# A nanobody against the ribosomal processing protease Prp

The surface that this nanobody covers is a patch of strands and neighbouring loops on Prp, a ribosomal processing cysteine protease from Thermotogales. It mixes hydrophobic side chains with charged ones and extends to the C-terminal tail of the sequence shown.

Target sequence: MIKVTFHKMGDKYIGFDVEGHADFEDGVDRVCTAVSVLTTHTVKSITEKFKNMGSYEKRKGFLIFRVKEIDDERSNDFIGALFDSLKDLENRFPSSIHVEVMDDGT

Starting nanobody: DVQLQASGGGSVQAGGSLRLSCVASQNIDDFYLLGWYRQVPGSQRERVALIFGKITEYAGSVEGRFTISRDNAKNSIYLQMNNLKPEDSAVYYCRARGRGNYWGQGTQVTVSS

All structures here are modelled, and each effect comes from comparing predicted interfaces rather than from measurement. Numbering runs sequentially along each chain, not by an antibody scheme. Each round edits the nanobody and is compared with the parent, the best design so far.

## CDR2 and the contacts around target D104

Round 1 changes G to Y at position 53 and R to L at position 95. G53, in CDR2, only grazes target K68, while R95, in CDR3, hydrogen-bonds to the backbone of target D104. The pair is predicted to weaken binding, and the model cannot place the variant with confidence. Leucine's side chain cannot make that hydrogen bond and tyrosine may crowd the target, so either could be responsible.

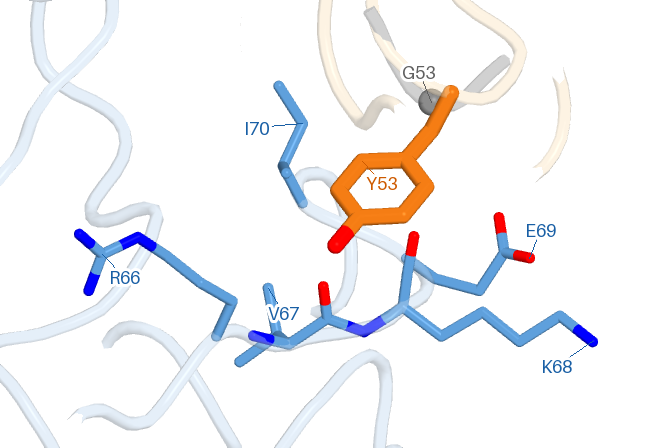
G to Y at position 53 near target R66 to I70, with the old side chain gray, the new one orange and target residues blue. Dashes in these pictures mark polar contacts in a single prediction; the description keeps to bonds found in a majority of the models.

Round 2 changes Y to H at position 32 and F to I at position 52. Y32, in CDR1, lies against target I14, R66 and D104 and hydrogen-bonds to D104; F52, in CDR2, rests on target M9 and I70. Predicted affinity is lower. No reliable pose emerges, so the contacts cannot explain the loss, and the starting design remains the parent.

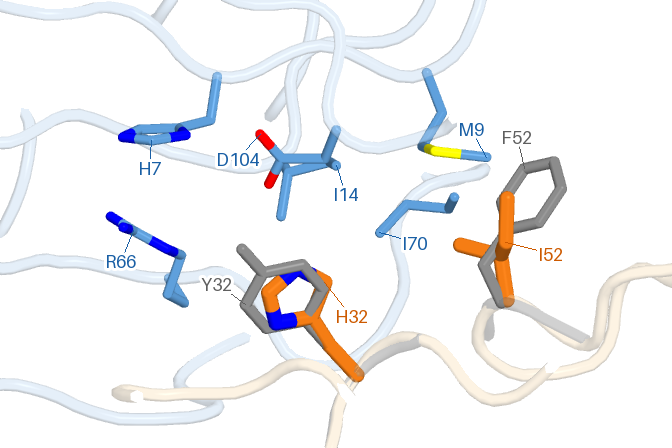
Y to H at position 32 and F to I at position 52, among target M9, I14, R66, I70 and D104.

Round 3 changes I to T at position 55, a CDR2 residue that leans on target I70. This edit is predicted to strengthen binding greatly and is carried forward. T55 merely brushes target K12, so no new contact accounts for the gain. A smaller, more polar residue may let CDR2 settle more comfortably beside the target loop.

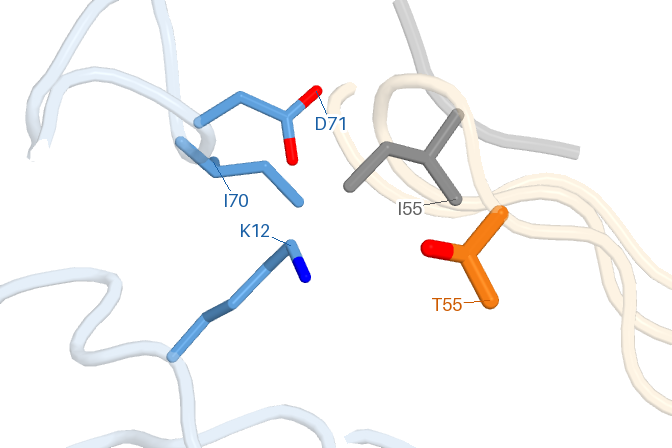
I to T at position 55, with target K12, I70 and D71.

## CDR1 and the target's strands

Round 4 changes L to I at position 33 and R to K at position 97. L33, in CDR1, touches target M9, and R97, in CDR3, lies against target D104 and forms a salt bridge with it. Predicted affinity falls, and the parent stays. I33 reaches both M9 and D104, and nanobody L50 also meets M9, but K97 touches D104 without the salt bridge. Losing that charge pair may outweigh the added packing, although the edits are not separated.

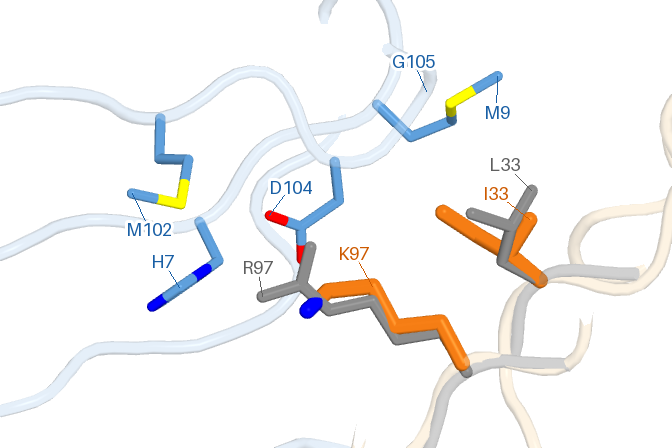
L to I at position 33 and R to K at position 97, near target M9 and D104.

Round 5 changes Y to T at position 32 and F to Y at position 52, replacing the ring that spans target I14, R66 and D104 and the one on target M9 and I70. Predicted affinity is essentially unchanged, and neither edit is kept. T32 contacts I14 and I70, Y52 retains the phenylalanine's partners, and the backbone of nanobody D29 gains a hydrogen bond to target K68. These contacts may compensate for the lost bond to D104.

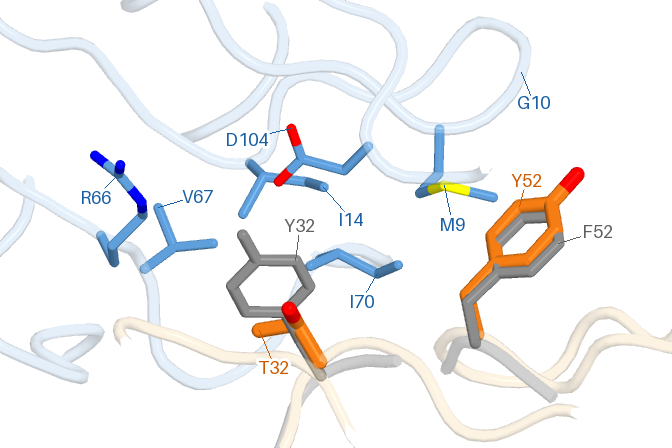
Y to T at position 32 and F to Y at position 52, with target M9, I14, R66, I70 and D104.

Round 6 changes only Y to L at position 32, again removing the ring and hydroxyl that meet target I14, R66 and D104. The edit is predicted to weaken binding sharply, with no dependable pose. Hydrophobic bulk alone is apparently insufficient here. Leucine lacks a hydroxyl, which both tyrosine and threonine carry, though shape may matter as much.

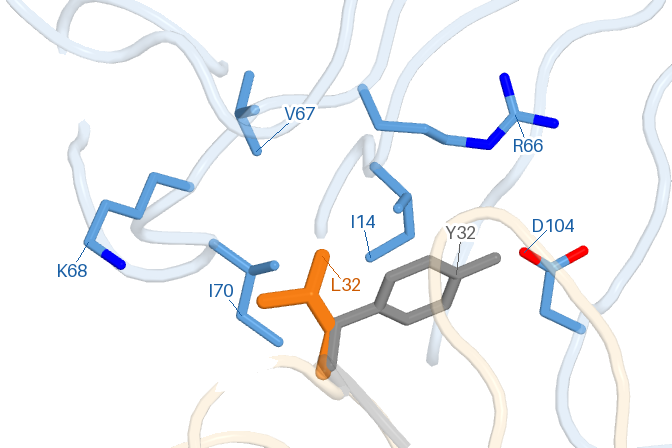
Y to L at position 32, beside target I14, R66 and D104.

## The target loop from K68 to D71 and the CDR3 contacts

Round 7 changes G to N at position 53, where the parent's glycine makes only glancing contact with target I70 and D71. Predicted affinity is lower, and the edit is dropped. The nanobody shifts, and N53 hydrogen-bonds to the backbone of target K68. Nanobody Y32, L33 and F52 gain contacts with target R66, D104 and I14 respectively, but nanobody K54 loses its packing and backbone hydrogen bond with target D71. The shift seems to cost more than it returns.

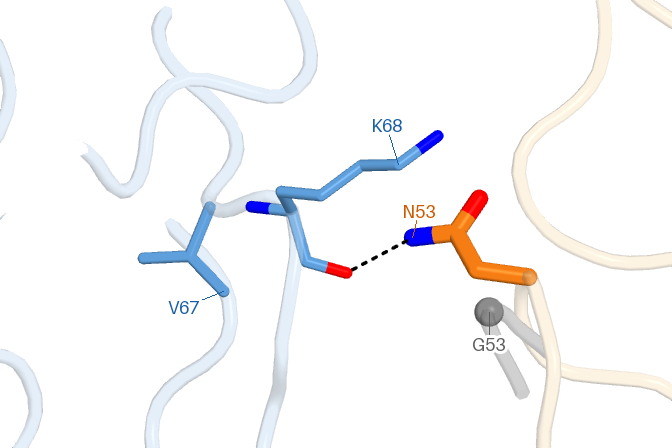
G to N at position 53, with target V67 and K68.

Round 8 changes K to R at position 54 and R to S at position 95. K54, in CDR2, holds target D71 through packing and a backbone hydrogen bond; R95 bonds to the backbone of target D104 and T106. Together they are predicted to weaken binding substantially. In a shifted pose, R54 engages target E69 instead, and S95 finds no lasting partner. Despite some new packing elsewhere, nanobody Y32 leaves target I14 and framework Y37 loses its bond to the backbone of target G105. Serine is probably too short to hold the target's tail, though R54 may share the blame.

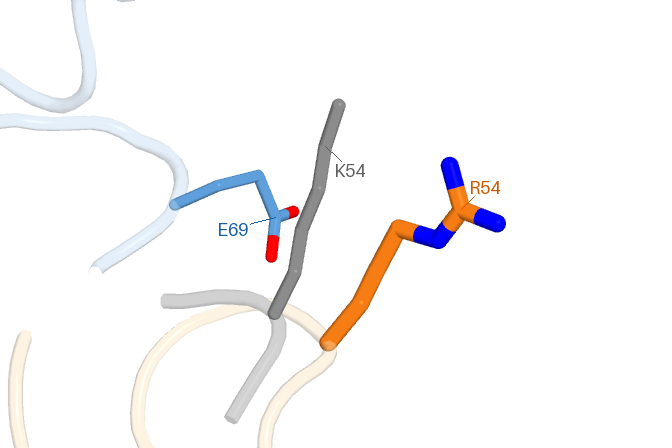
K to R at position 54, next to target E69.

Round 9 changes L to H at position 33 and R to Y at position 97, the residues that rest on target M9 and pair with the charge of target D104, respectively. Predicted affinity is much lower, and the variant's placement is uncertain. Putting a polar ring beside methionine and removing the positive charge beside aspartate are both plausible causes.

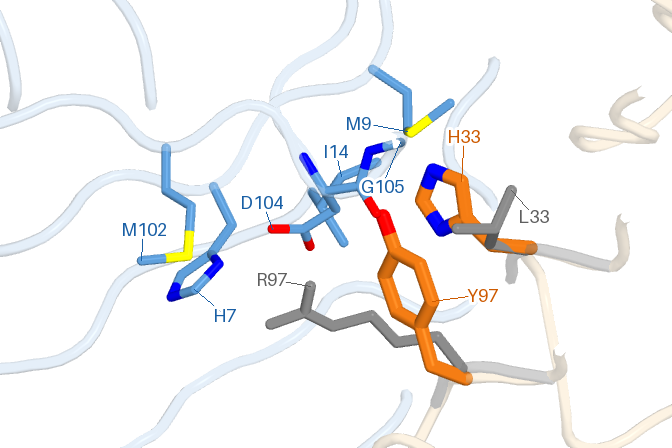
L to H at position 33 and R to Y at position 97, around target M9, D104 and G105.

Round 10 changes F to I at position 52 and G to N at position 53. F52 sits on target M9 and I70, and G53 skims target I70 and D71. The pair is predicted to strengthen binding and gives the new parent. The pose shifts: I52 contacts target M9, I14 and I70, while N53 hydrogen-bonds to the backbone of target V67 and lies against K68. Nanobody R47 and L50 take over target M9 from L33, which moves to target D104, and K54 releases target D71.

Round 7 tested N53 on the same parent, so I52 is what turns that predicted loss into a gain. The compact, branched side chain may fit the hydrophobic patch in a way that lets asparagine reach the backbone favorably. I52 is never tested alone.

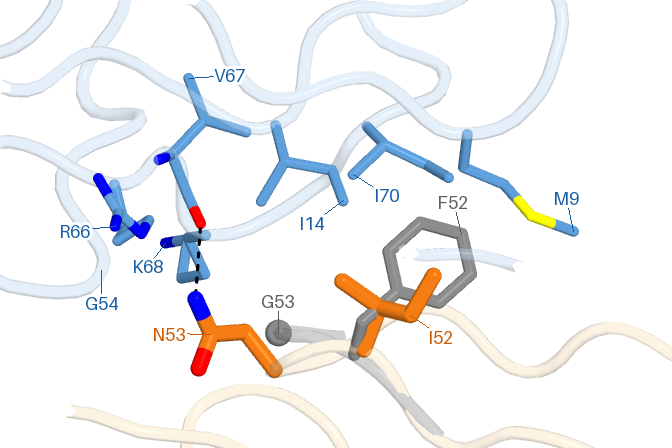
F to I at position 52 and G to N at position 53, with target M9, I14, V67, K68 and I70.

Round 11 changes T to L at position 55 and T to I at position 56. In the parent, T55 touches target I70 and hydrogen-bonds to its backbone, whereas neighbouring T56 has no regular partner. Predicted affinity drops steeply, and the model settles on no convincing pose. The result agrees with round 3 in suggesting that a large hydrophobic residue suits position 55 poorly, but I56 could also disturb the loop.

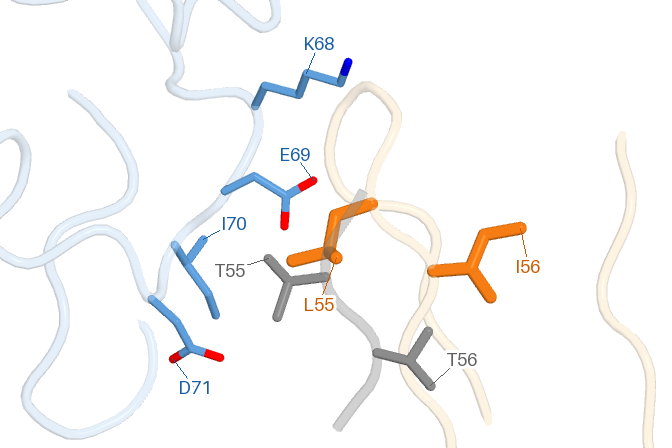
T to L at position 55 and T to I at position 56, alongside target K68 to D71.

Round 12 changes N to Q at position 53 and R to Y at position 99. N53 bonds to the backbone of target V67 and touches K68. R99, in CDR3, forms a salt bridge with target E57 and rests on F62, close to the like charge of R59. These edits are predicted to weaken binding greatly. Q53 contacts target R66 and K68 without the hydrogen bond, Y99 lies on target F62 and I64 without the salt bridge, and nanobody K54 loses target E69. Packing appears to be a poor exchange for the two polar interactions.

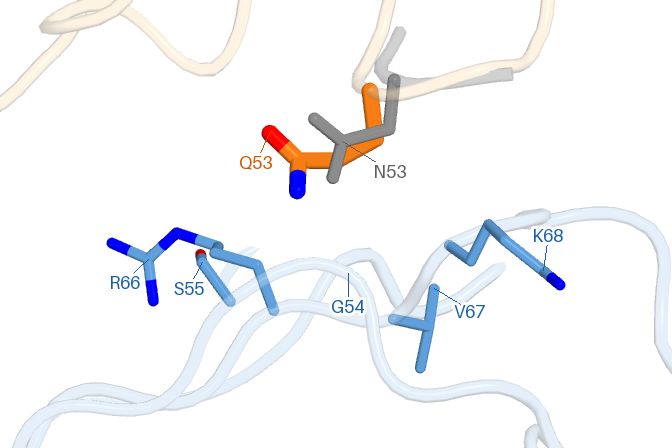
N to Q at position 53, near target R66, V67 and K68.

## Position 32 and the edge of CDR2

Round 13 changes Y to L at position 32 and K to Y at position 54. Y32 still spans target I14, R66 and D104; K54 lies along target K68 and E69, with a backbone-to-backbone hydrogen bond to K68. Predicted affinity is far lower, with no trustworthy pose. L32 alone had a similar effect on an earlier parent, so little can be inferred about Y54.

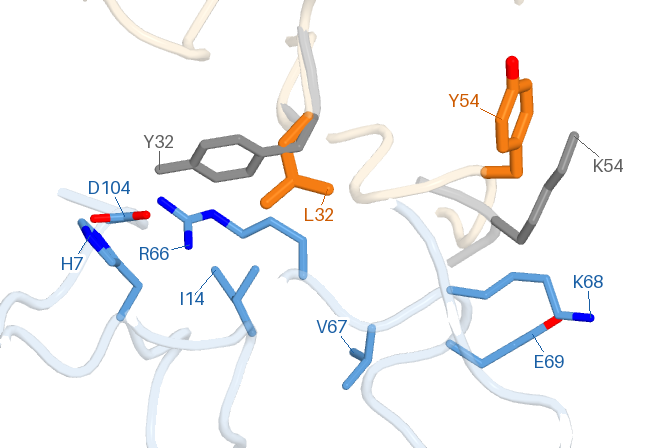
Y to L at position 32 and K to Y at position 54, with target I14, R66, K68, E69 and D104.

Round 14 changes Y to D at position 32 and R to Q at position 95. Both original residues hydrogen-bond to target D104, and R95 also reaches target T106. A large fall in affinity is predicted, and the binding geometry is unresolved. Aspartate may be repelled by D104, while glutamine lacks arginine's reach and charge.

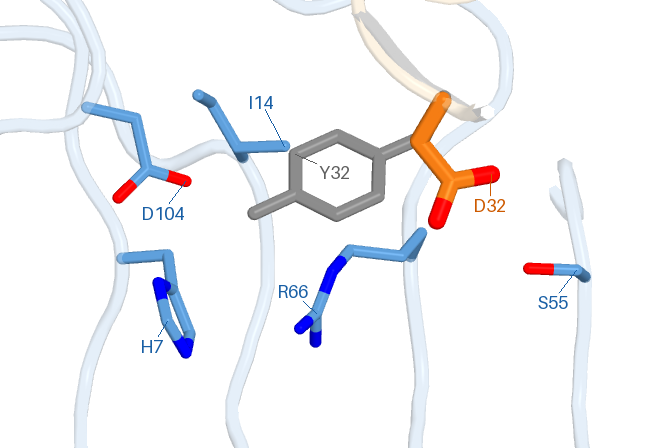
Y to D at position 32, near target I14, R66 and D104.

Round 15 changes T to S at position 55 and R to K at position 97. T55 touches and hydrogen-bonds to target I70, and R97 packs and forms a salt bridge with target D104. Predicted affinity is higher, and both edits enter the parent. S55 and K97 preserve all these interactions, so the contacts neither explain the gain nor assign it to one edit. Lysine keeps the salt bridge here, unlike in round 4, which suggests that its fit depends on its surroundings.

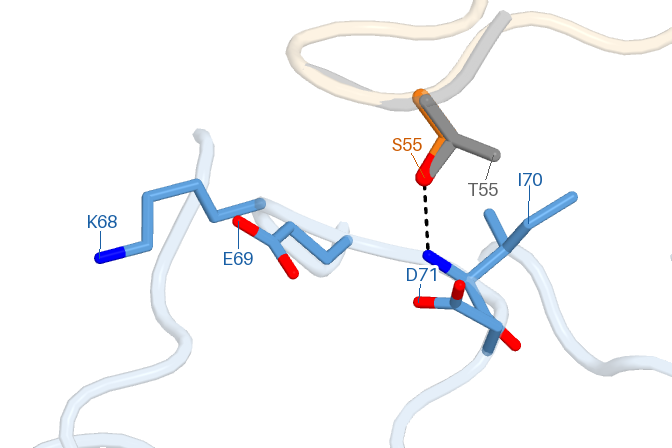
T to S at position 55, beside target K68 to D71.

Round 16 changes Y to Q at position 32 and E to W at position 57. Y32 has its usual partners, target I14, R66 and D104. The nanobody's E57, in CDR2, lies on target M9 and I70 and forms a salt bridge with target K12. The combination is predicted to weaken binding severely and cannot be placed reliably. Tryptophan's bulk, the missing charge or the loss of the tyrosine could each contribute.

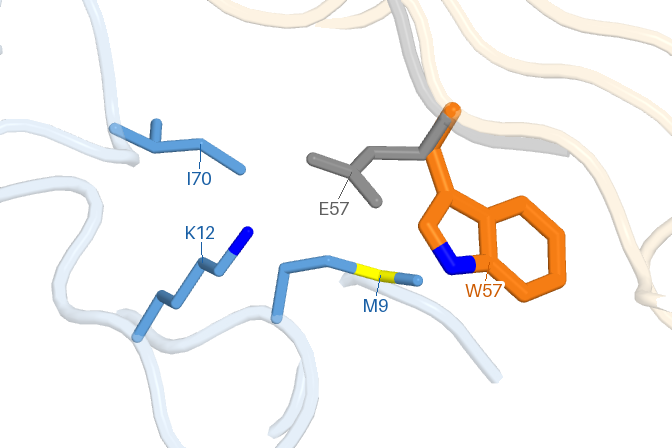
E to W at position 57, with target M9, K12 and I70.

Round 17 changes Y to F at position 32 and N to Y at position 53. Y32 hydrogen-bonds to target D104 and N53 to the backbone of target V67. Predicted affinity is much lower, again without a credible pose, and the parent stands. Phenylalanine keeps the ring but not the hydroxyl, and tyrosine may be too large at position 53; this round cannot distinguish the two explanations.

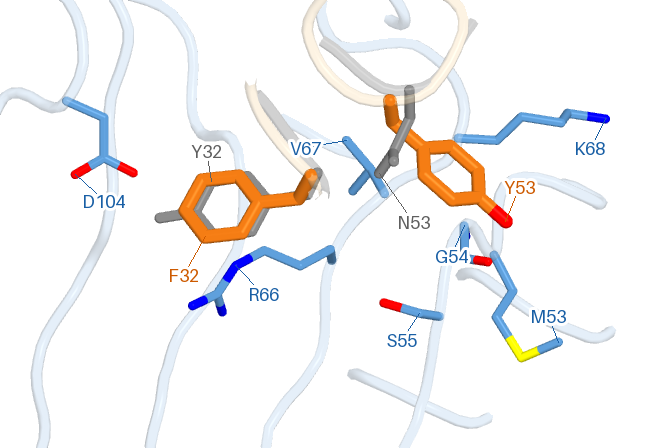
Y to F at position 32 and N to Y at position 53, among target R66, V67, K68 and D104.

## The interface as a whole

The best design is that of round 15, which differs from the start by I52, N53, S55 and K97. Its interface is modelled with confidence, and its predicted affinity is far higher than that of the starting nanobody.

Final sequence: DVQLQASGGGSVQAGGSLRLSCVASQNIDDFYLLGWYRQVPGSQRERVALIINKSTEYAGSVEGRFTISRDNAKNSIYLQMNNLKPEDSAVYYCRAKGRGNYWGQGTQVTVSS

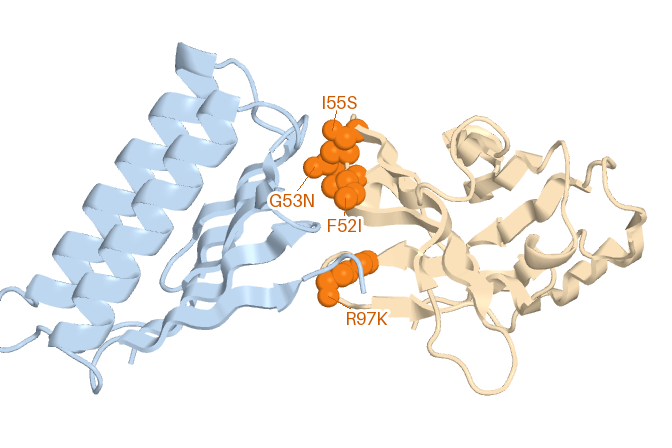
The final complex, with the target pale blue, the nanobody pale orange and the side chains that differ from the start as orange spheres.

The predictions favor a binder that surrounds target D104 and the tail beyond it with polar partners: tyrosine at position 32, a positive residue at 97, and Y37 and R95 bonding to the target backbone. On the hydrophobic patch of target M9, I14 and I70, they favor I52 in combination with N53, with nanobody R47 and L50 also covering M9. Along target V67 to I70, they favor hydrogen bonds to the backbone from asparagine at 53, the main chain at 54, and a small hydroxyl-bearing residue at 55. Salt bridges from nanobody E57 to target K12 and from nanobody R99 to target E57 complete the rim.

The designs that fare poorly in prediction suggest avoiding bulky residues at 53 and 55 and uncharged replacements at 57, 95, 97 and 99, although most of this evidence comes from paired edits. Y32 is best left in place, since only threonine, accompanied by Y52, replaces it without a predicted loss of affinity.